# Reading an Interface Edit by Edit: A Minibinder on a Bacterial Prolyl Isomerase

## The target and its site

The target is a peptidyl-prolyl cis-trans isomerase from Symbiobacterium, one of a family of enzymes that speed the cis-trans flip of the peptide bond before proline. The binder is a 77-residue minibinder with three helices.

Target sequence: MQSRGWKAAAGALALLLVLAGCGGRSPQDVYNNRSPAGQQGGAGQGGADQAGHKQWDKPPEMIIDPAKRYTATMETSLGTMTFELFADEVPQTVNNFVFLAREGFYDGVTFHRIIKDFMIQGGDPTGTGTGGPGYTIPDEYPVTRPYQRGTLAMARTTAPNSAGSQFFICTGLSCGGLDQQPVYVIFGQLIEGDDVLTQLESVEVRQGNSFDPVPSTPVNPPVIRKVTIAEE

Starting binder sequence: MLLEAKLEALKFMKEEAEKGDVDEEFYQEFIMIWFLVTNEYQSSHDDDGDDEDDELYKELAKLMKEIVKLIEEKRKR

This is the structural model for those sequences.
């Protein structure tokens, strides 16, 4: 009897969160240039933030061919992982990741948030969880894949179209909870280096300032050394 | 408000977890709320910061820690 009460209340809250938290209900509207960042041609003007990290004033032009196969080889301080990128499903998101990788944006960037059996998050050159590339990209909905070990997905705030450079990699079954409200665009899947993902998710963590209800701040943050893109 | 709705949902979930009703659906819903709350905190702190919102986020974080503790205790049984 008691479990029925919370399921009814939680179901109503989940619906409210979807209505209020997602913003864009129609992926076609977002895909049809309703994104605040995607209206003009050319890569944005390059520069640096106050800490010297690369920044741009707008998202890049399409530099990938969505009909081609893209893989990313991510060399980390704990080893190398390889991901298939879903260029045909989420071309703007894959294009952004490819652009940032080729610009060396991810070089030296840490995995600043690590929760074993859930996910590891990185792609913020400041390491604080608030940084990005100076622009945002549209949310390419619908999310058509489950969140599972090795899922590569964009981090975002609750605001629509707020993804920039930050991403997370699902490490365990807890990541499946995100299927309840699938708002994080999935753009890749781990295909090599599962043992490296296990090492990454298992580093020593401490309580930090992330408001996570478990310790999630690495004592010695793993770093991305380089992300290399292969096109076939 | 979305924050107050999240707070009420977490209060309710804590009460249900105290009664021992923690199944996979409960846990998946908690993970969803957890990730939304922590991402929303970062968004609100790109602004001038509101001291009232900070206290609300502290209460949210406290509830989430209590729920995690209850989930861990129930999973060991």
């Amino acid at each position: 009897m008691q479990s029925r009460g919370w399921k009814a209340a939680a179901g109503a809250l989940a619906l409210l969160l979807v209505l209020a938290g997602c913003g864009g209900r129609s992926p076609q509207d977002v895909y049809n240039n309703r994104s605040p960042a995607g209206q003009q041609g050319g890569a944005g003007q390059g520069g640096a933030d106050q800490a010297g990290h690369k920044q741009w004033d707008k998202p890049p032009e399409m530099i990938i061919d969505p009909a081609k196969r893209y893989t990313a080889t991510m060399e980390t301080s704990l080893g190398t992982m390889t991901f298939e990128l879903f260029a045909d499903e989420v071309p703007q998101t894959v294009n952004n990741f490819v652009f940032l990788a080729r610009e060396g944006f991810y070089d030296g960037v840490t995995f600043h948030r690590i929760i074993k059996d859930f996910m590891i998050q990185g792609g913020d050159p400041t390491g604080t969880g608030t940084g990005g590339p100076g622009y945002t990209i549209p949310d390419e909905y619908p999310v058509t894949r489950p969140y599972q070990r090795g899922t590569l997905a964009m981090a975002r705030t609750t605001a629509p179209n707020s993804a920039g450079s930050q991403f997370f990699i699902c490490t365990g079954l807890s990541c499946g909870g995100l299927d309840q409200q699938p708002v994080y665009v999935i753009f890749g899947q781990l295909i090599e280096g599962d043992d490296v993902l296990t090492q990454l998710e298992s580093v020593e963590v401490r309580q930090g300032n992330s408001f996570d209800p478990v310790p999630s701040t690495p004592v010695n943050p793993p770093v991305i050394r380089k992300v290399t893109i292969a096109e076939e | 408000m979305l924050l107050e709705a999240k707070l009420e949902a977490l209060k309710f979930m804590k009460e249900e977890a105290e009664k021992g009703d923690v199944d996979e659906e409960f846990y998946q819903e908690f993970i969803m709320i957890w990730f939304l709350v922590t991402n929303e905190y970062q968004s609100s702190h790109d602004d001038d910061g509101d001291d009232e919102d900070d206290e609300l986020y502290k209460e949210l974080a406290k509830l989430m820690k209590e729920i995690v503790k209850l989930i861990e205790e129930k999973r060991k049984r």

Structures and verdicts alike are computed, not measured: each binding call is a prediction drawn from a score on a modelled interface.

The modelled site has two main parts. One is a greasy helix near the target's N-terminus, with Trp6, Ala9, Leu13 and Leu17. The other is a mixed surface: Phe118, Phe168 and Leu178 offer hydrophobic packing, Ser174, Gln180 and Tyr184 offer polar partners, and a loop presents Phe211, Asp212 and Pro213. Binder helix 1 lies on the N-terminal helix, helix 2 runs across both parts, and helix 3 covers the loop.

Each round edits the parent sequence, the best design so far. Try to guess each verdict before reading it.

## Helix 3 and the start of helix 1

The first round makes the edit p.Lys65Leu in helix 3. In the parent sequence, binder Lys65 packs against target Pro213, at the edge of the interface. p.Lys65Leu: a much worse binder, by prediction. The parent sequence stands. The model no longer places the binder confidently, so there are no new contacts to read. The loss of one contact with a proline does not by itself explain so large a drop.

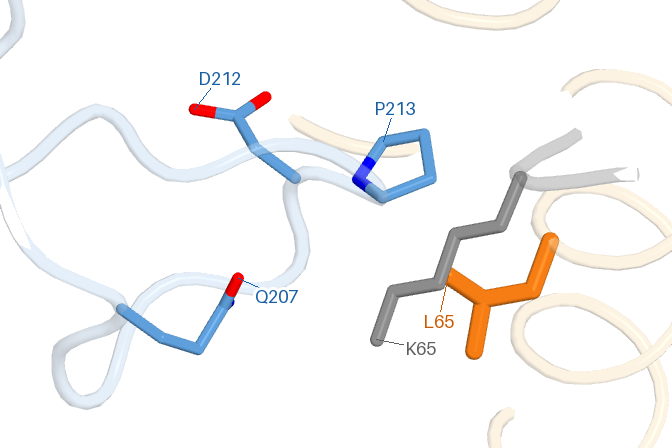
Close-up of p.Lys65Leu with target residues Gln207, Asp212 and Pro213; the old side chain is gray, the new one orange and the target blue. Each close-up shows one of several predicted models, with close polar atoms joined by dashes; a bond that most other predictions lack is treated as absent in the text.

Next comes p.Ala5Val, near the start of helix 1, where binder Ala5 only grazes target Leu13. The model suggests that p.Ala5Val leaves affinity for the target about where it was, and the parent sequence is kept. Val5 makes an equally light touch, now on target Leu16, while binder Lys6 loses its packing on target Leu17. A slightly larger hydrophobic side chain probably matters little where contact is so slight.

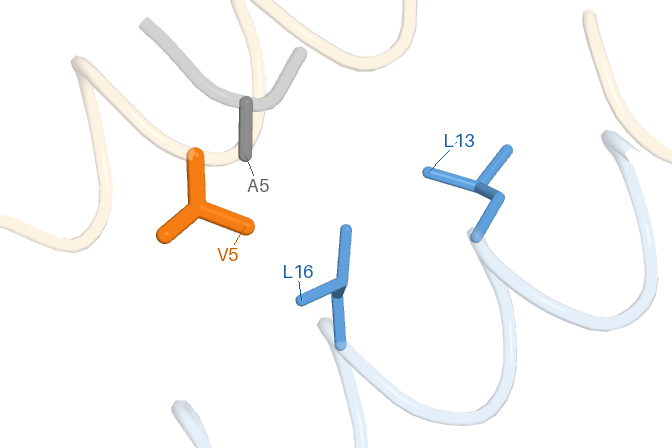
Close-up of p.Ala5Val beside target residues Leu13 and Leu16.

## The face of helix 2 and its neighbor in helix 1

The edit p.Met32Leu falls in helix 2, where binder Met32 packs on target Ala14, Gln180 and Gln181. When p.Met32Leu is applied, predicted contact with the target should weaken, so the edit is dropped. Leu32 keeps only Gln181. Binder Val37 and Met64 both gain packing on target Phe211, but this does not appear to compensate. Leucine is shorter than methionine, which may be why it reaches fewer neighbors.

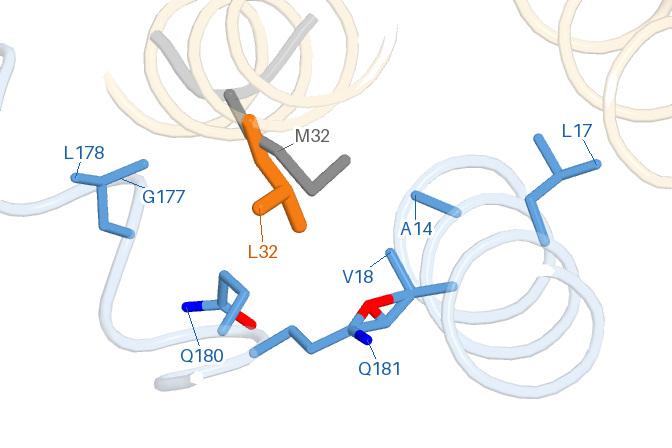
Close-up of p.Met32Leu among target residues Ala14, Leu17, Val18, Gly177, Leu178, Gln180 and Gln181.

Three edits now arrive together: p.Phe35Trp/p.Tyr57Val/p.Met64Ile. Binder Phe35, in helix 2, packs on target Arg113, Phe118, Met119, Phe168, Leu178 and Tyr184. In helix 3, Tyr57 packs on target Phe211 and Met64 on target Pro213. Logged p.Phe35Trp/p.Tyr57Val/p.Met64Ile. Predicted affinity for the target: much worsened. The set is discarded. No trustworthy placement remains, and the round cannot say which edit is responsible.

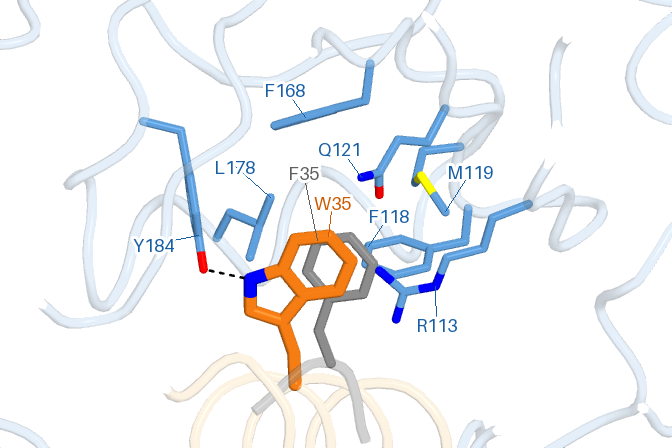
Close-up of p.Phe35Trp with target residues Arg113, Phe118, Met119, Gln121, Phe168, Leu178 and Tyr184.

In helix 1, p.Ala9Val enlarges a small residue that packs on target Leu13. Given p.Ala9Val, the model would expect binding that is essentially unaltered, and the parent sequence stays. Val9 keeps Leu13 and adds the target's own Ala9. Elsewhere, binder Glu29 gains packing on target Gln180, while the salt bridge from binder Asp23 to target Lys7 and the packing of binder Gln42 on target Gly129 disappear. These gains and losses may roughly cancel.

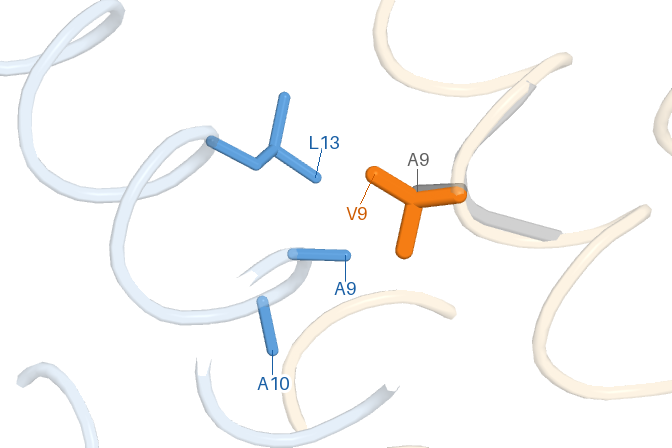
Close-up of p.Ala9Val against target residues Ala9, Ala10 and Leu13.

Position 35 returns, this time alone, as p.Phe35Leu. The parent's Phe35 still has its six target neighbors. p.Phe35Leu: a far worse binder, according to the model. The edit is not kept, and again no reliable pose survives. Leucine is hydrophobic but smaller and not aromatic, so the likely inference is that greasiness alone is not enough here. Tryptophan does have aromatic rings, but it is bulkier and was tried only alongside two other edits.

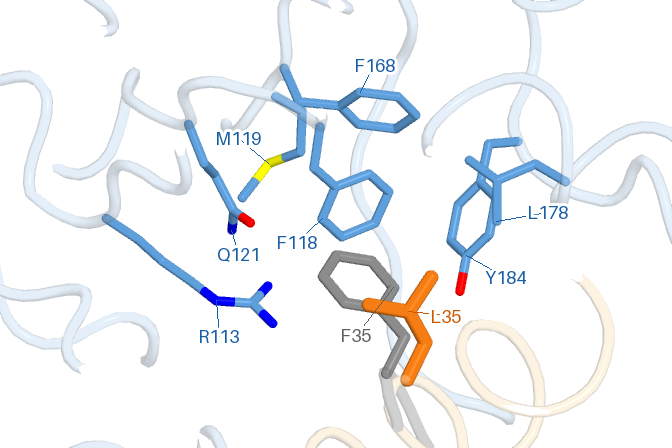
Close-up of p.Phe35Leu with target residues Arg113, Phe118, Met119, Gln121, Phe168, Leu178 and Tyr184.

One helical turn further on, p.Asn39Phe replaces a polar residue that hydrogen-bonds to target Tyr184. The model suggests that p.Asn39Phe leaves affinity for the target lower than before, so the parent sequence remains. Phe39 packs on target Gln121, Ala155, Arg156 and Tyr184, and there is new packing elsewhere: binder Trp34 on target Asp212, and binder Val37 and Met64 on target Phe211. More contacts do not mean a better prediction here, perhaps because phenylalanine's side chain cannot replace the lost hydrogen bond.

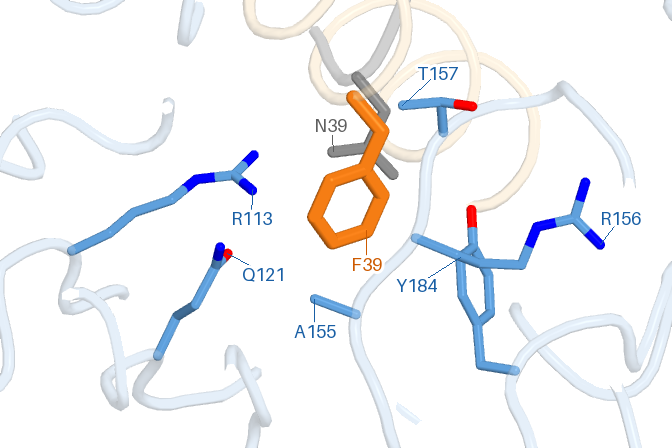
Close-up of p.Asn39Phe with target residues Arg113, Gln121, Ala155, Arg156, Thr157 and Tyr184.

## The leucine-rich patch and the middle of helix 2

Back in helix 1, p.Lys6Phe changes a charged residue that packs on target Leu17. When p.Lys6Phe is applied, predicted contact with the target should strengthen, and the edit joins the parent sequence. Phe6 packs on target Leu13, and binder Leu2 gains target Thr158. Binder Ala9 loses its packing on Leu13, and the Asp23 salt bridge to target Lys7 goes. An uncharged aromatic probably suits this leucine-rich surface better than lysine does.

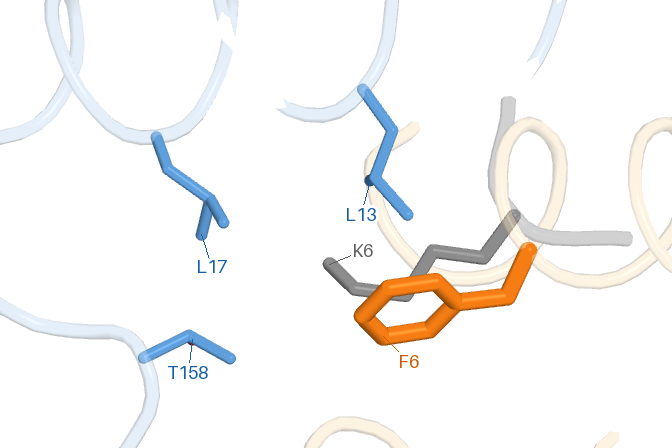
Close-up of p.Lys6Phe with target residues Leu13, Leu17 and Thr158.

The next edit is p.Ile31Thr, in helix 2. Binder Ile31 packs on target Phe118, Ser174 and Gly177. Logged p.Ile31Thr. Predicted affinity for the target: worsened. Ile31 is retained. Thr31 holds Phe118 and Ser174 but loses Gly177, and neighboring binder Gln28 loses its packing on target Gln180. Threonine is smaller and more polar, which likely costs hydrophobic packing.

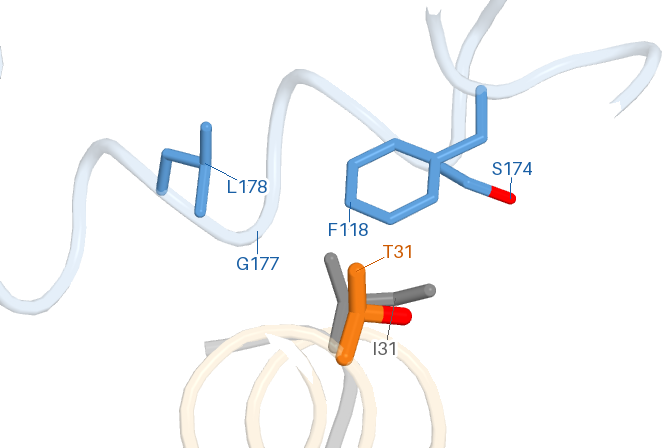
Close-up of p.Ile31Thr with target residues Phe118, Ser174, Gly177 and Leu178.

Further along helix 2, p.Glu40Asp shortens an acidic side chain. Binder Glu40 packs on target Thr158 and hydrogen-bonds to it, including to its backbone. Given p.Glu40Asp, the model would expect binding that is improved, and Asp40 is carried forward. The listed contacts are the same before and after, so they do not explain the gain. What can be said is that the acid is preserved in a shorter form.

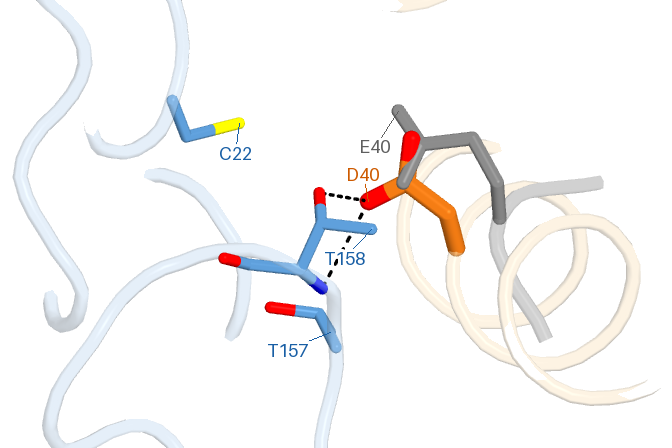
Close-up of p.Glu40Asp with target residues Cys22, Thr157 and Thr158.

## Edits across several helices

The following round combines p.Ala9Leu/p.Trp34Ala/p.Val37Leu. Binder Ala9 now packs on target Ala9. Trp34 packs on target Ile115, Phe118, Pro213 and Val214 and hydrogen-bonds to Asp212. Val37 has no steady contact. p.Ala9Leu/p.Trp34Ala/p.Val37Leu: a far worse binder, the model predicts. All three are set aside. Leu9 gains target Trp6 and Ala10, and Leu37 reaches Phe211, but Ala34 merely skims the loop. Hydrogen bonds from binder Tyr27 to target Ser174 and from binder Gln28 to target Gln180 are also lost. Removing the large aromatic at 34 is a plausible cause, though the round does not isolate it.

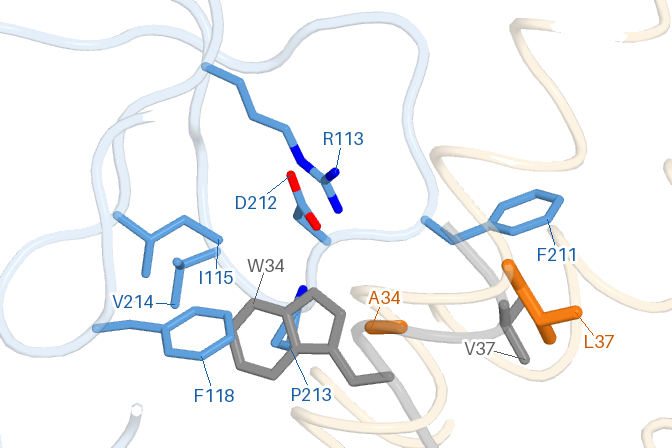
Close-up of p.Trp34Ala and p.Val37Leu with target residues Arg113, Ile115, Phe118, Phe211, Asp212, Pro213 and Val214.

Another trio follows: p.Gln28Asp/p.Val37Tyr/p.Lys65Arg. Binder Gln28 packs on target Gly177 and Gln180 and hydrogen-bonds to Gln180; Val37 is still without a steady partner; Lys65 packs on target Pro213. The model suggests that p.Gln28Asp/p.Val37Tyr/p.Lys65Arg leaves affinity for the target lower than before, and the parent sequence holds. Asp28 keeps its packing but not its hydrogen bond, Tyr37 packs on Phe211, and Arg65 stays on Pro213. The lost hydrogen bond may contribute, but the edits cannot be separated.

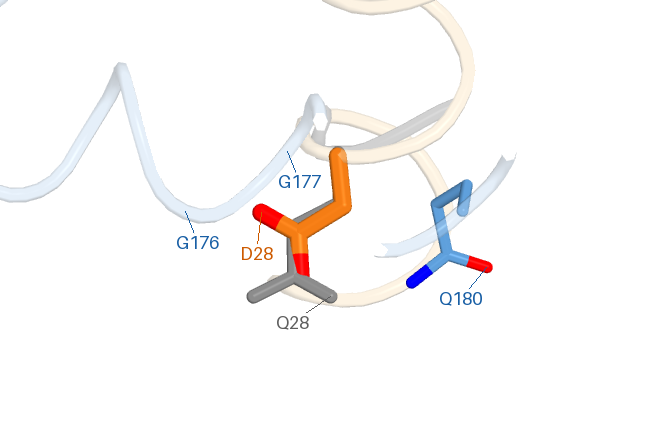
Close-up of p.Gln28Asp with target residues Gly176, Gly177 and Gln180.

A third trio touches every helix: p.Lys19Thr/p.Ser43Ala/p.Leu60Ile. Neither Lys19 nor Leu60 has a steady target contact, while binder Ser43 packs on target Thr157. When p.Lys19Thr/p.Ser43Ala/p.Leu60Ile is applied, predicted contact with the target should strengthen, and all three edits are carried forward. Thr19 still makes no steady contact, Ala43 only brushes Val30 and Thr157, and Ile60 packs on Phe211. Binder Met32 gains target Leu178, and Asn39 gains a hydrogen bond to target Tyr184. The credit belongs to the set, not to any one edit.

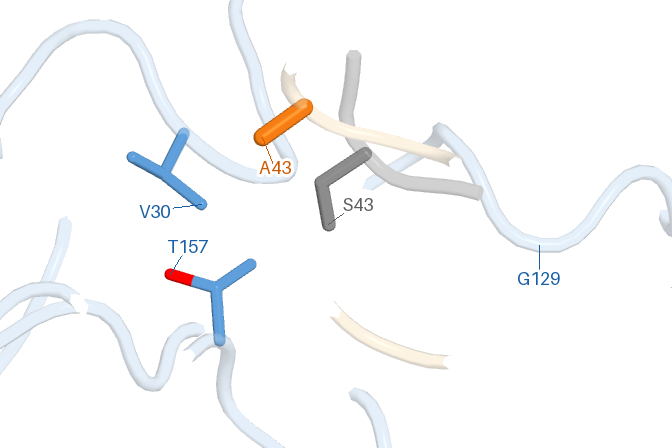
Close-up of p.Ser43Ala with target residues Val30, Gly129 and Thr157.

## Helix 2 in the updated background

With those edits in place, p.Ile31Thr is tried again. Binder Ile31 still packs on target Phe118, Ser174 and Gly177. Logged p.Ile31Thr. Predicted affinity for the target: worsened. Isoleucine stays. Thr31 once more loses Gly177, consistent with a need for hydrophobic bulk.

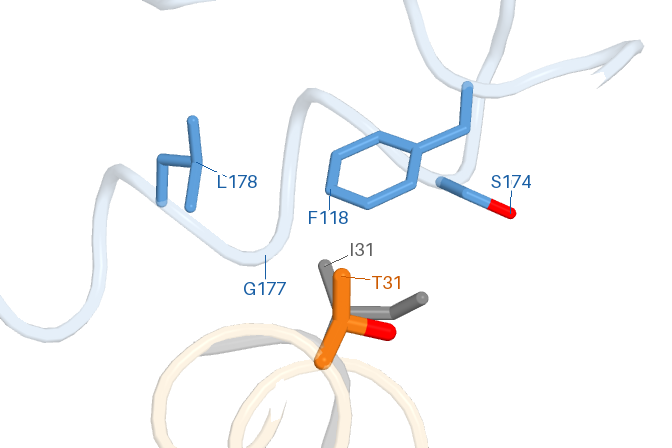
Close-up of p.Ile31Thr in the updated parent sequence, with target residues Phe118, Ser174, Gly177 and Leu178.

The next set is p.Gln28Leu/p.Ile31Thr/p.Gln42Leu. Gln28 and Ile31 have the contacts already described, and binder Gln42 packs on target Gly129. Given p.Gln28Leu/p.Ile31Thr/p.Gln42Leu, the model would expect binding that is diminished, so the parent sequence is unchanged. Leu28 keeps only Gly177 and loses the hydrogen bond to Gln180. Thr31 packs on Phe118 and its side chain hydrogen-bonds to the backbone of Ser174. Leu42 shifts to Arg113 and Ser210. Thr31 probably contributes, given its results alone, but the shares of the other two are unknown.

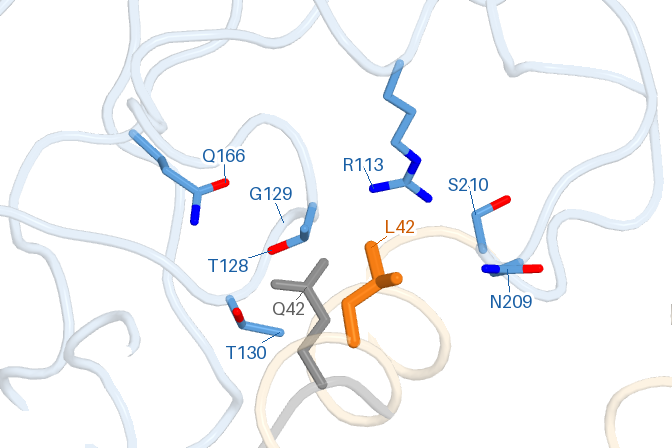
Close-up of p.Gln42Leu with target residues Arg113, Thr128, Gly129, Thr130, Gln166, Asn209 and Ser210.

The best design overall therefore carries p.Lys6Phe/p.Lys19Thr/p.Glu40Asp/p.Ser43Ala/p.Leu60Ile, and its predicted binding is far better than that of the starting design.

Best binder sequence: MLLEAFLEALKFMKEEAETGDVDEEFYQEFIMIWFLVTNDYQASHDDDGDDEDDELYKEIAKLMKEIVKLIEEKRKR

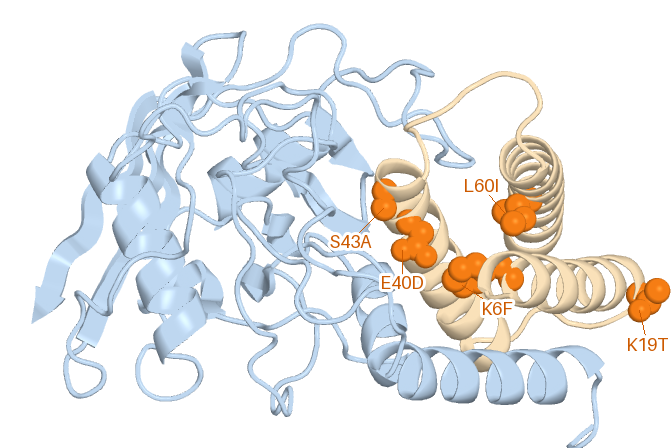
The whole final complex, with the target pale blue, the binder pale orange and the side chains that differ from the start shown as orange spheres.

## What this target wants from a binder

The predictions favor a hydrophobic core in helix 2. Position 35 is the most sensitive: keep phenylalanine, since leucine alone is predicted to be ruinous and tryptophan has appeared only in a failed set. Position 31 wants isoleucine rather than threonine, and position 32 wants methionine's reach rather than leucine. Keep tryptophan at 34, with the caution that its removal was never tested alone.

Around that core, the predictions favor polar partners. Asn39 is worth more than a phenylalanine with more contacts, and a short acid suits position 40 beside target Thr158. Gln28 is best left alone, though both of its replacements came in company.

On helix 1, an aromatic at position 6 suits the target's leucine-rich helix, while valine at positions 5 and 9 changes little. On helix 3, avoid leucine at 65; arginine keeps the contact there, but its own effect is unresolved. The edits at 19, 43 and 60 are favored only as a group.

The broader lesson is to protect the hydrophobic core, preserve the hydrogen bonds around it, and not judge an edit by the number of contacts it adds.